# Side-chain preferences of a minibinder against inorganic pyrophosphatase

A loop tyrosine of inorganic pyrophosphatase stood out at the binding site, where three side chains of an 88-residue helical minibinder gathered around it. All structures and outcomes below were computed rather than measured, and real binding may differ.

Target sequence: MTPSFTYHRQGVSHPWHDVSPGINGLPSQFNAVIEVSKGSSNKYELDKETGLLRLDRVLYSAVYYPANYGFIPQTLAEDKDPLDVLVLGDEPVLPMTLVHARTIGLMVMEDQGQLDHKIVCVLTSDPEYSHLNDIHELPIHKLRVIRRFFEDYKALEHKKVVVEDFLPSKEAFPIIEESLQRYRNWKIETGK

Starting binder sequence: GMTDLEVFDYAFDALAVLLKVAADEQEGDFSQDDEYARQLRGLHAKLVEGLALLRARGADRELIRYIEHAIRQIEKALARIEARRRAR

Co-folded model of the target and the binder:
């Protein structure tokens, strides 16, 4: 018996490689995959081999993620991981959820002496945040909470992180564009 | 009265002390327990006062949750310090 329609199931096998970053909106708007929910003291990260999330560590309970945290698919940062994003919104978003976000800025930090960039963005679907266009529109205490989390979350491992600056969205755009190009180059070079 | 920014400053001070307590606990160093407890009790009082003011002013829900979490973490740390003191 042939069914009246054909059901094709192309599995999304890898959230980094097989999910579109939202080409038509980049670098201003993009899709992100959430790794860590706002409010979590569990640090999850993408397992690059399997595409699952791996529990990397459990943080000290006084320290918790101040926003949803994840990555832009099909990007490659200088540290050879997907480009990290901090996705502002009122409610926690479940891990592995695909969200649509708008860039509002760039957090520049130094982690164990290495430069690290994180895109700061907002959930376009959250009415409390969807009107924001630039990071300096945020109340200063929200930026202070974000800075404090990243400077403190490795404190019990005796690892030093310094948040250098929060820059406007125009400074984030070339970082996003470079990470997209770096990923494309890497795919060509490795045949993946 | 206490401003919203001052309440945040107390919460950040509390986090700094809480991290010192946790770091010393990892090393089995309890020599600063009495000083940490003194600092945490002072900060607890300020944060409880600040929380009541924030609620009365209808402050942002996220700010209220941040302060509530800080208070809860202080209470947990004080309980651990007290348990150690009683076991001595």
């Amino acid at each position: 018996m042939t069914p009246s329609f054909t059901y094709h199931r192309q599995g999304v096998s890898h959230p980094w490689h097989d999910v579109s970053p939202g080409i038509n909106g980049l670098p201003s708007q993009f899709n992100a995959v959430i790794e860590v929910s706002k409010g979590s003291s569990n640090k999850y990260e993408l397992d690059k081999e399997t595409g699952l999330l791996r529990l990397d560590r459990v943080l000290y309970s006084a320290v918790y993620y101040p926003a949803n945290y994840g990555f832009i698919p099909q990007t490659l940062a200088e540290d050879k991981d997907p480009l990290d994003v901090l996705v502002l919104g009122d409610e926690p978003v479940l891990p592995m959820t695909l969200v649509h976000a708008r860039t509002i800025g760039l957090m520049v930090m130094e982690d164990q002496g290495q430069l690290d960039h994180k895109i700061v963005c907002v959930l376009t679907s959250d009415p409390e945040y969807s009107h924001l266009n630039d990071i300096h529109e945020l109340p200063i205490h929200k930026l202070r909470v974000i800075r404090r989390f990243f400077e403190d979350y490795k404190a019990l491992e005796h690892k030093k992180v310094v948040v250098e600056d929060f820059l406007p969205s125009k400074e984030a755009f070339p970082i996003i564009e470079e990470s997209l190009q770096r990923y494309r180059n890497w795919k060509i070079e490795t045949g993946k | 009265g206490m401003t919203d920014l001052e309440v945040f400053d107390y919460a950040f001070d509390a986090l700094a002390v809480l991290l010192k307590v946790a770091a010393d606990e990892q090393e089995g160093d309890f020599s600063q327990d009495d000083e940490y407890a003194r600092q945490l009790r002072g900060l607890h009082a300020k944060l409880v006062e600040g929380l009541a003011l924030l609620r009365a002013r209808g402050a942002d829900r996220e700010l209220i949750r941040y302060i509530e979490h800080a208070i809860r973490q202080i209470e947990k740390a004080l309980a651990r310090i007290e348990a150690r003191r009683r076991a001595r």

The tyrosine, target Y60, met L18, L19 and A22 of binder helix 1. Earlier in that helix, F8, D9, F12 and L15 faced a helical stretch of the target bearing H141, R144, V145 and R148. Binder helix 3 formed salt bridges through R61 and E62, and followed the target loop from S61 to Y64 with Y66, H69 and Q73. Each mutant was compared with the template, meaning the best design up to that point.

## Helix 1 along the target's helical surface

Binder substitution Q26→I left predicted binding about the same and was not retained. The glutamine had rested against target L156 and hydrogen-bonded to its backbone, whereas isoleucine only grazed that residue. Binder L19 gained contacts with target A155 and L156, which may have offset the loss.

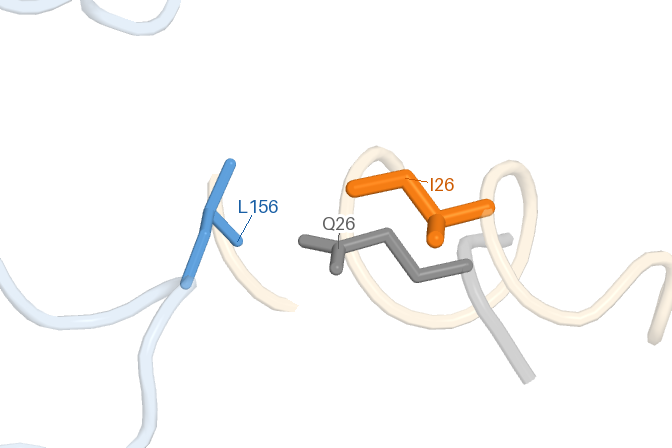
Binder Q26→I beside target L156, with the old side chain in gray, the new one in orange and target residues in blue. In every panel, a dashed line is a polar contact in that particular model; a bond that most other predictions lack is treated as absent in the text.

F12→L in the binder was predicted to impair binding, so phenylalanine stayed. Its ring had spanned target R144, V145 and R148, accompanied by a backbone hydrogen bond to R148. Of these residues, leucine reached only R148, although binder L15 gained a contact with target A62. A broad ring probably covered the valine and the aliphatic stems of the arginines more fully.

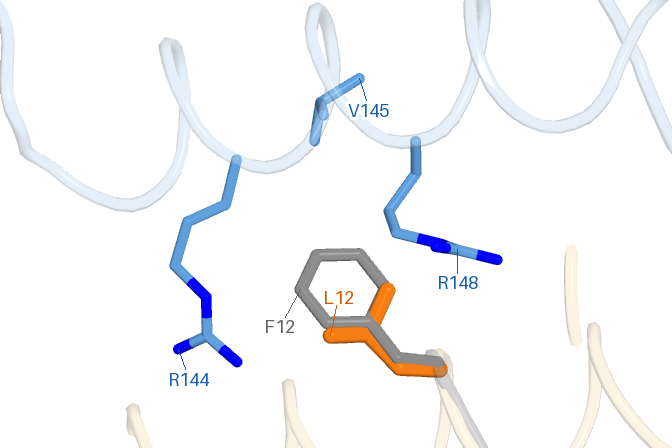
Binder F12→L with target R144, V145 and R148.

The modelled interaction got weaker with binder A22→D, which was set aside. Alanine had fitted against target Y60 and L156, while aspartate kept only Y60. Binder Q26 gained a hydrogen bond to that tyrosine, but binder L15 lost target R148, and binder H69 lost its hydrogen bonds to the backbone of target S61 and A62. A carboxylate, which is costly to strip of water, probably suited this largely nonpolar spot poorly.

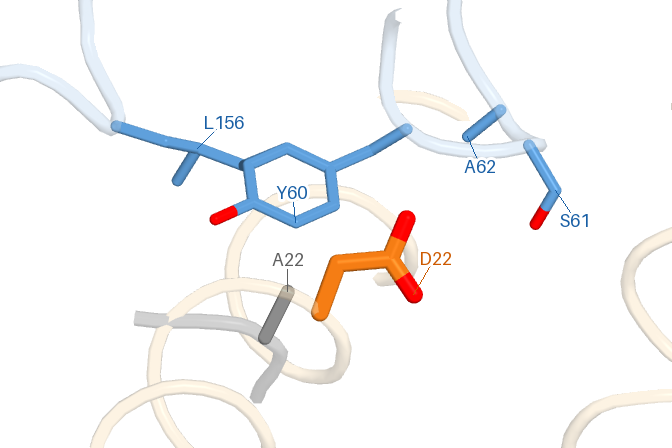
Binder A22→D with target Y60, S61, A62 and L156.

## Polar contacts of helix 3

Binder E62→D was predicted to improve binding, and this mutant became the template. Aspartate preserved the salt bridges to target K38 and K142 and the hydrogen bond to target Y129, despite lying near the like charge of target D90. Elsewhere, binder L15 and L19 gained target A62 and A155, respectively, while binder H69 lost its hydrogen bond to the A62 backbone. The shorter acid may have let the helices settle differently, but the local contacts offered no clear explanation.

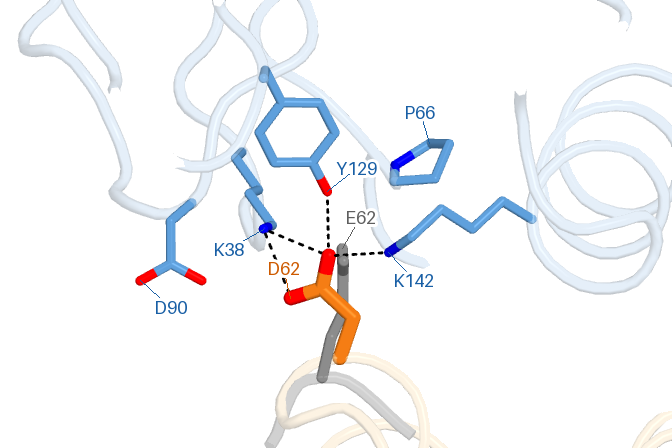
Binder E62→D among target K38, P66, D90, Y129 and K142.

The binder double mutant A70→S + Q73→E was superior by the score, and both substitutions were carried forward. Position 70 made no lasting contact with the target as either residue. Glutamate at 73 kept the hydrogen bond to target S61 and the packing against S61 and A62, but lacked glutamine's bond to the A62 backbone. On helix 1, L15 exchanged target R148 for D152, L19 gained target L156 as Q26 drew away from it, and F12 lost its backbone bond to target R148. Neither substitution was tested alone, so neither could be given the credit.

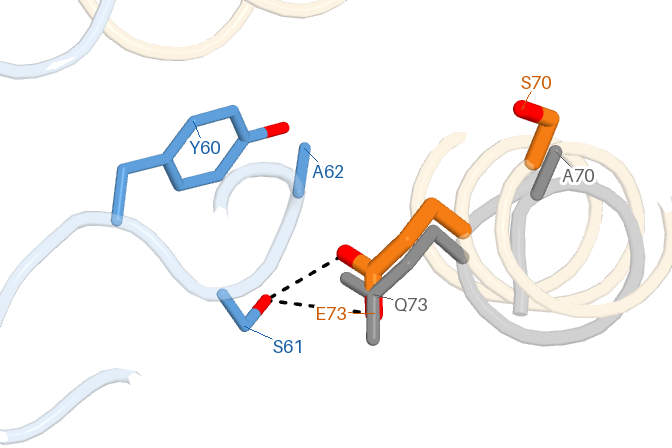
Binder A70→S + Q73→E near target Y60, S61 and A62.

## The N-terminal end of helix 1

Predicted binding was stronger with binder F8→L, which joined the template. Leucine lay against target H141 and V145, just as phenylalanine had. Binder F12 and L15 recovered their lost interactions with target R148, and D60, in a binder loop, gained a hydrogen bond to target H141. The smaller hydrophobic side chain may have allowed the surrounding interface to fit more closely.

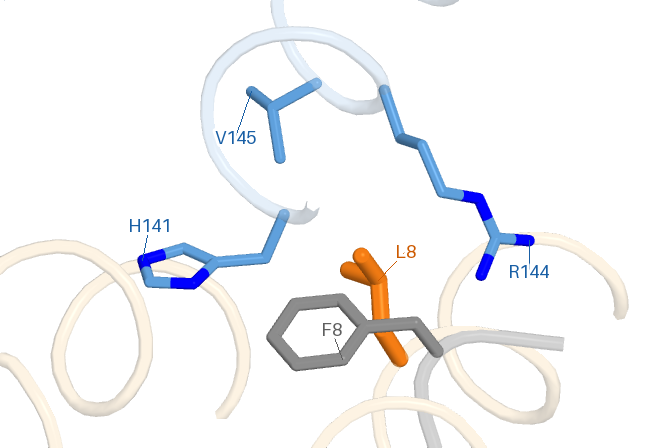
Binder F8→L with target H141, R144 and V145.

## The target's Y60 loop and its surroundings

Binder H69→I + E73→R was predicted to diminish binding greatly and was not kept. Histidine had hydrogen-bonded to the backbone of target S61 and touched A62 and Y64, of which isoleucine retained only Y64. Arginine still lay against target S61 and A62, but now bonded to the S61 backbone. Two other template contacts disappeared: that of binder L15 with target V63, and a backbone hydrogen bond between binder L18 and target Y60. Losing the histidine was a plausible cause, though inseparable from the charge reversal at 73.

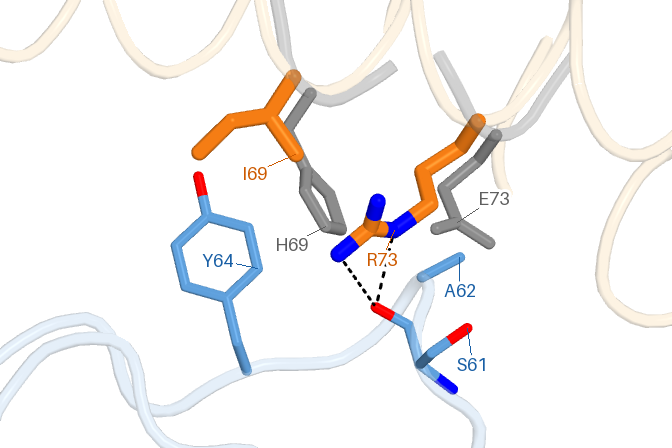
Binder H69→I + E73→R against target S61, A62 and Y64.

With L15→S, the binder was inferior by the score, and leucine remained. In the template, L15 bridged two parts of the target, touching loop residues A62 and V63 and helical residues R148 and D152. Serine offered only a hydrogen bond to D152 and was probably too small and polar to fill that space.

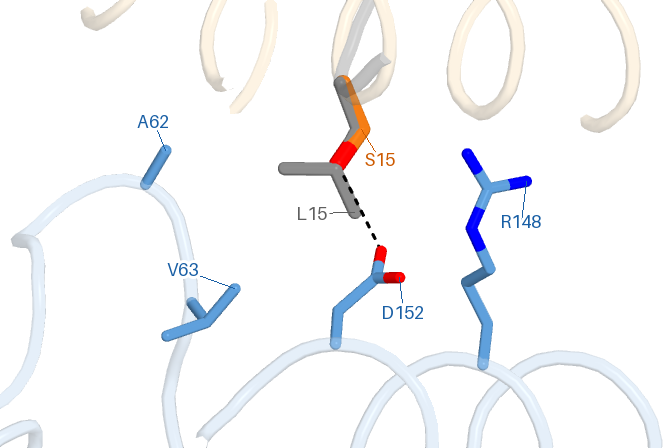
Binder L15→S with target A62, V63, R148 and D152.

Binder Q26→A made no appreciable difference to the modelled interaction, and the template stood. By this stage the glutamine only brushed target L156, and alanine made no persistent contact. Together with the isoleucine mutant, this suggested that position 26 contributed little.

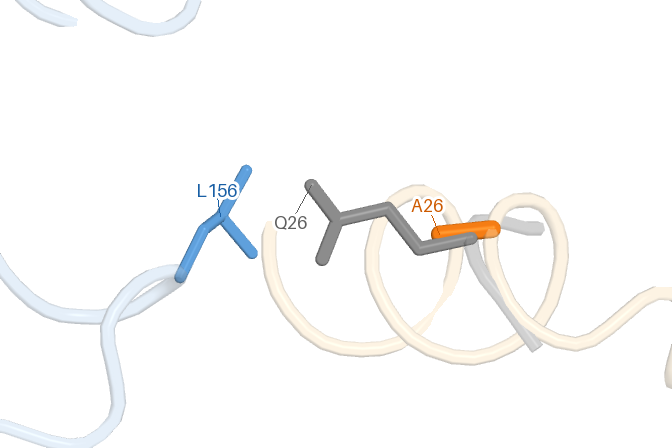
Binder Q26→A near target L156.

The binder mutant R80→P was level with the template by the score and did not replace it. Arginine had made only glancing contact with target Y60, and proline had no regular partner, while binder K76 gained a hydrogen bond to target S61. Proline usually destabilizes helices, so its tolerance at this peripheral position of helix 3 was no assurance about folding.

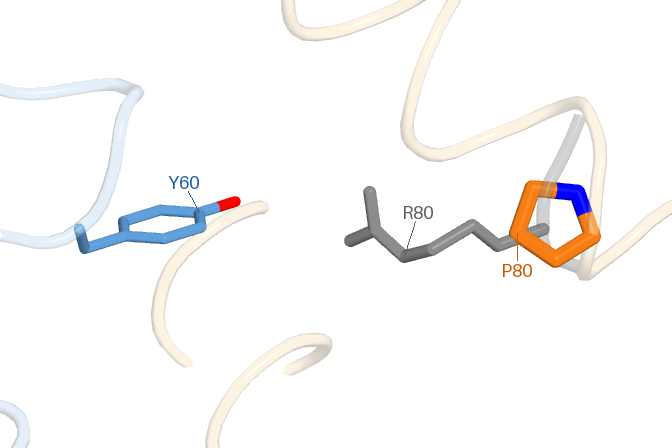
Binder R80→P near target Y60.

Predicted binding held steady with binder A22→V, and alanine was kept. Valine maintained the contacts with target Y60 and L156, although binder L15 lost target A62 and V63, and binder L18 lost its backbone hydrogen bond with Y60. Set beside the aspartate mutant, this suggested that position 22 accepted a little extra bulk more readily than a negative charge.

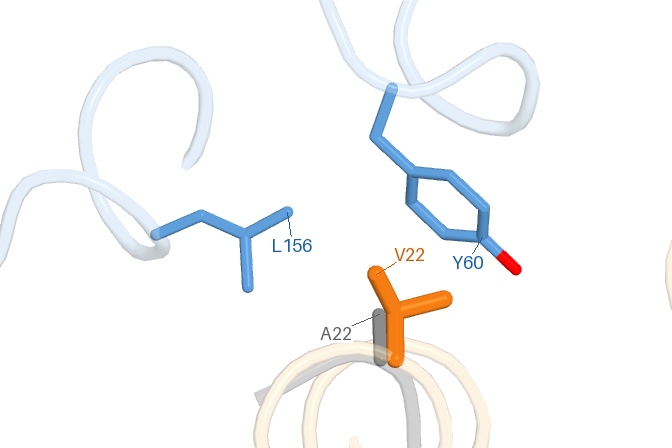
Binder A22→V with target Y60 and L156.

L15→R in the binder weakened the modelled interaction and was not adopted. Arginine kept the packing against target A62 and V63, hydrogen-bonded to the A62 backbone and formed a salt bridge with target D152, but lost leucine's contact with target R148. The new polar bonds may not have repaid the cost of confining a charged group near that positive residue.

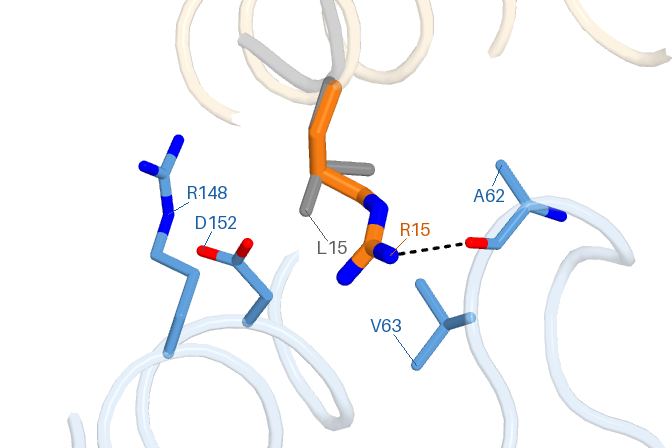
Binder L15→R with target A62, V63, R148 and D152.

Binder H69→E + E73→R was far inferior by the score, leaving the template unchanged. Like isoleucine, glutamate at 69 touched only target Y64, giving up A62 and the bond to the S61 backbone. Arginine at 73 bonded to that backbone and lay against target S61, A62 and Y64. Binder L15 lost target V63, and new contacts from binder L8, L18 and D62 to target R144, A62 and Y129, respectively, did not compensate. Both mutants lacking H69 also carried R73, so either position could have been responsible.

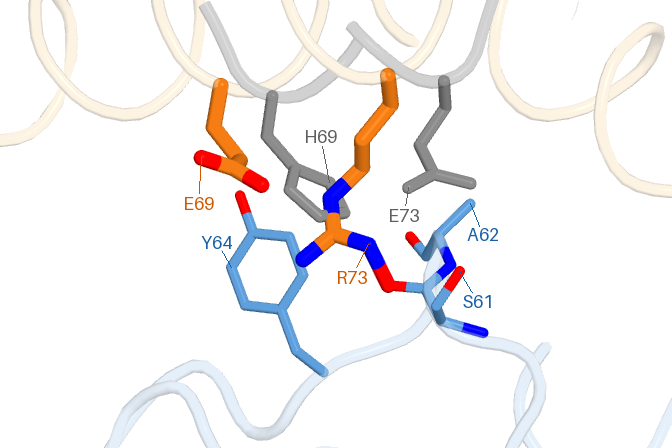
Binder H69→E + E73→R against target S61, A62 and Y64.

Binder K76→R was predicted neither to boost nor to diminish binding, so lysine stayed. Both side chains only skimmed target S61 from helix 3. The exchange preserved the positive charge at the edge of the interface, which probably explained the lack of effect.

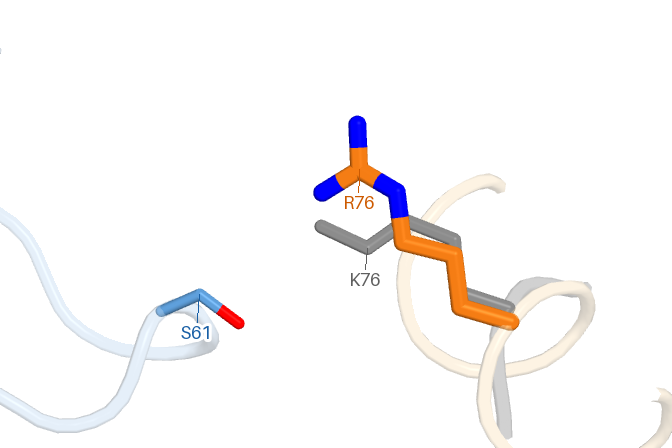
Binder K76→R near target S61.

Predicted binding was weaker for binder L15→R + L18→I, and neither substitution was retained. Arginine again engaged target A62, V63 and D152 without touching R148. Isoleucine at 18 stayed against target Y60 but lacked the backbone hydrogen bond. Binder R80 gained a hydrogen bond to Y60, and binder L19 lost target A155. Since R15 alone had been unfavorable, it could have accounted for the decline, leaving the effect of I18 uncertain.

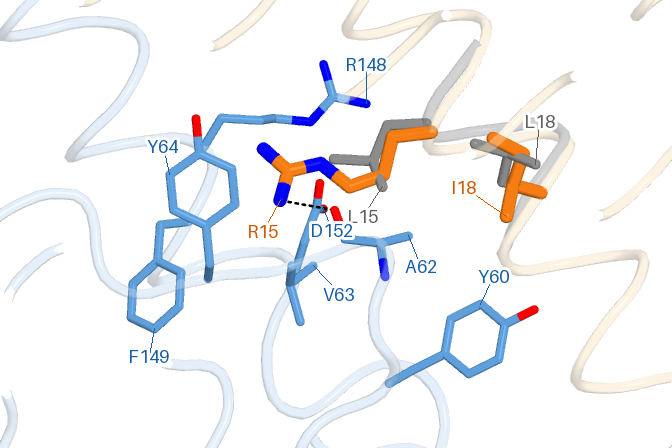
Binder L15→R + L18→I among target Y60, A62, V63, Y64, R148, F149 and D152.

The modelled interaction was essentially unchanged by binder L15→M, and the template kept leucine. Methionine touched target A62, V63 and R148, though not D152. Unlike serine or arginine, it was nonpolar and close to leucine in size, which appeared sufficient to span the gap between the target's loop and helix.

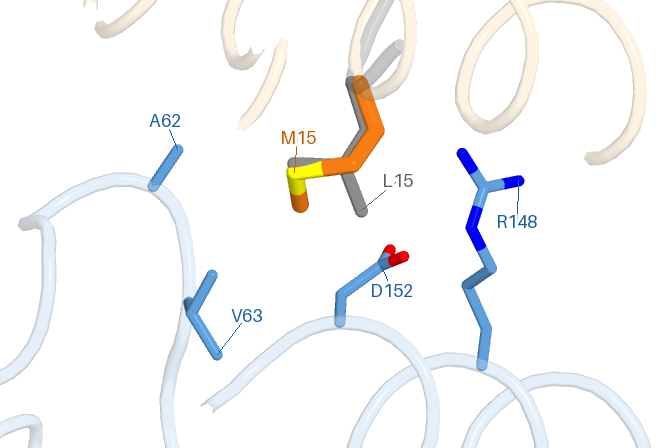
Binder L15→M with target A62, V63, R148 and D152.

## The interface as a whole

The best design carried F8→L + E62→D + A70→S + Q73→E. It was far superior to the starting binder by the score, and its interface was predicted with confidence.

Final binder sequence: GMTDLEVLDYAFDALAVLLKVAADEQEGDFSQDDEYARQLRGLHAKLVEGLALLRARGADRDLIRYIEHSIREIEKALARIEARRRAR

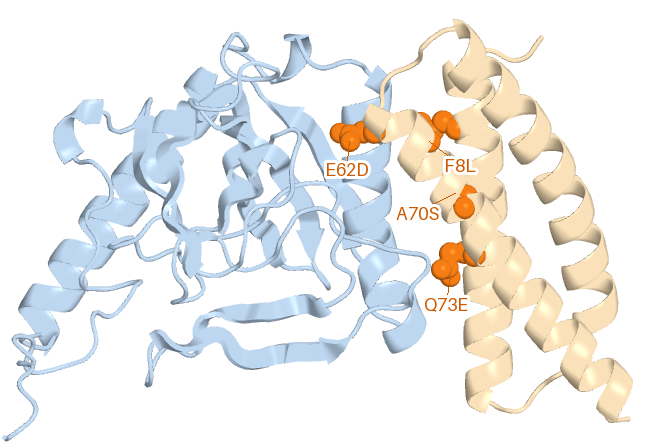
The whole final complex, with the target in pale blue, the binder in pale orange and side chains that differ from the start as orange spheres.

On binder helix 1, the predictions favored a continuous nonpolar face. Side-chain size was specific to each position: leucine was preferred to phenylalanine at 8, against target H141 and V145, while the reverse held at 12, across target R144, V145 and R148. Position 15 suited leucine or methionine, and position 22 alanine or valine. Binder L18 and L19 completed the cluster around target Y60, while binder L5 met target I140 and H141 and binder D9 paired with target R144, although none of these four was varied alone.

On helix 3, the predictions favored aspartate at 62, between target K38 and K142, and histidine at 69 together with glutamate at 73 along target S61 and A62, the glutamate having entered alongside S70. Binder Y66 lay against target Y64 and V145, binder D60 paired with target K142, and binder R61 with target D90 and E91, all without being varied. The substitutions tried at binder positions 26, 76 and 80 mattered little. The changes to avoid, by these predictions, were trading the ring at 12 for leucine, a small polar or positively charged residue at 15, an acid at 22, and replacing H69 while placing arginine at 73.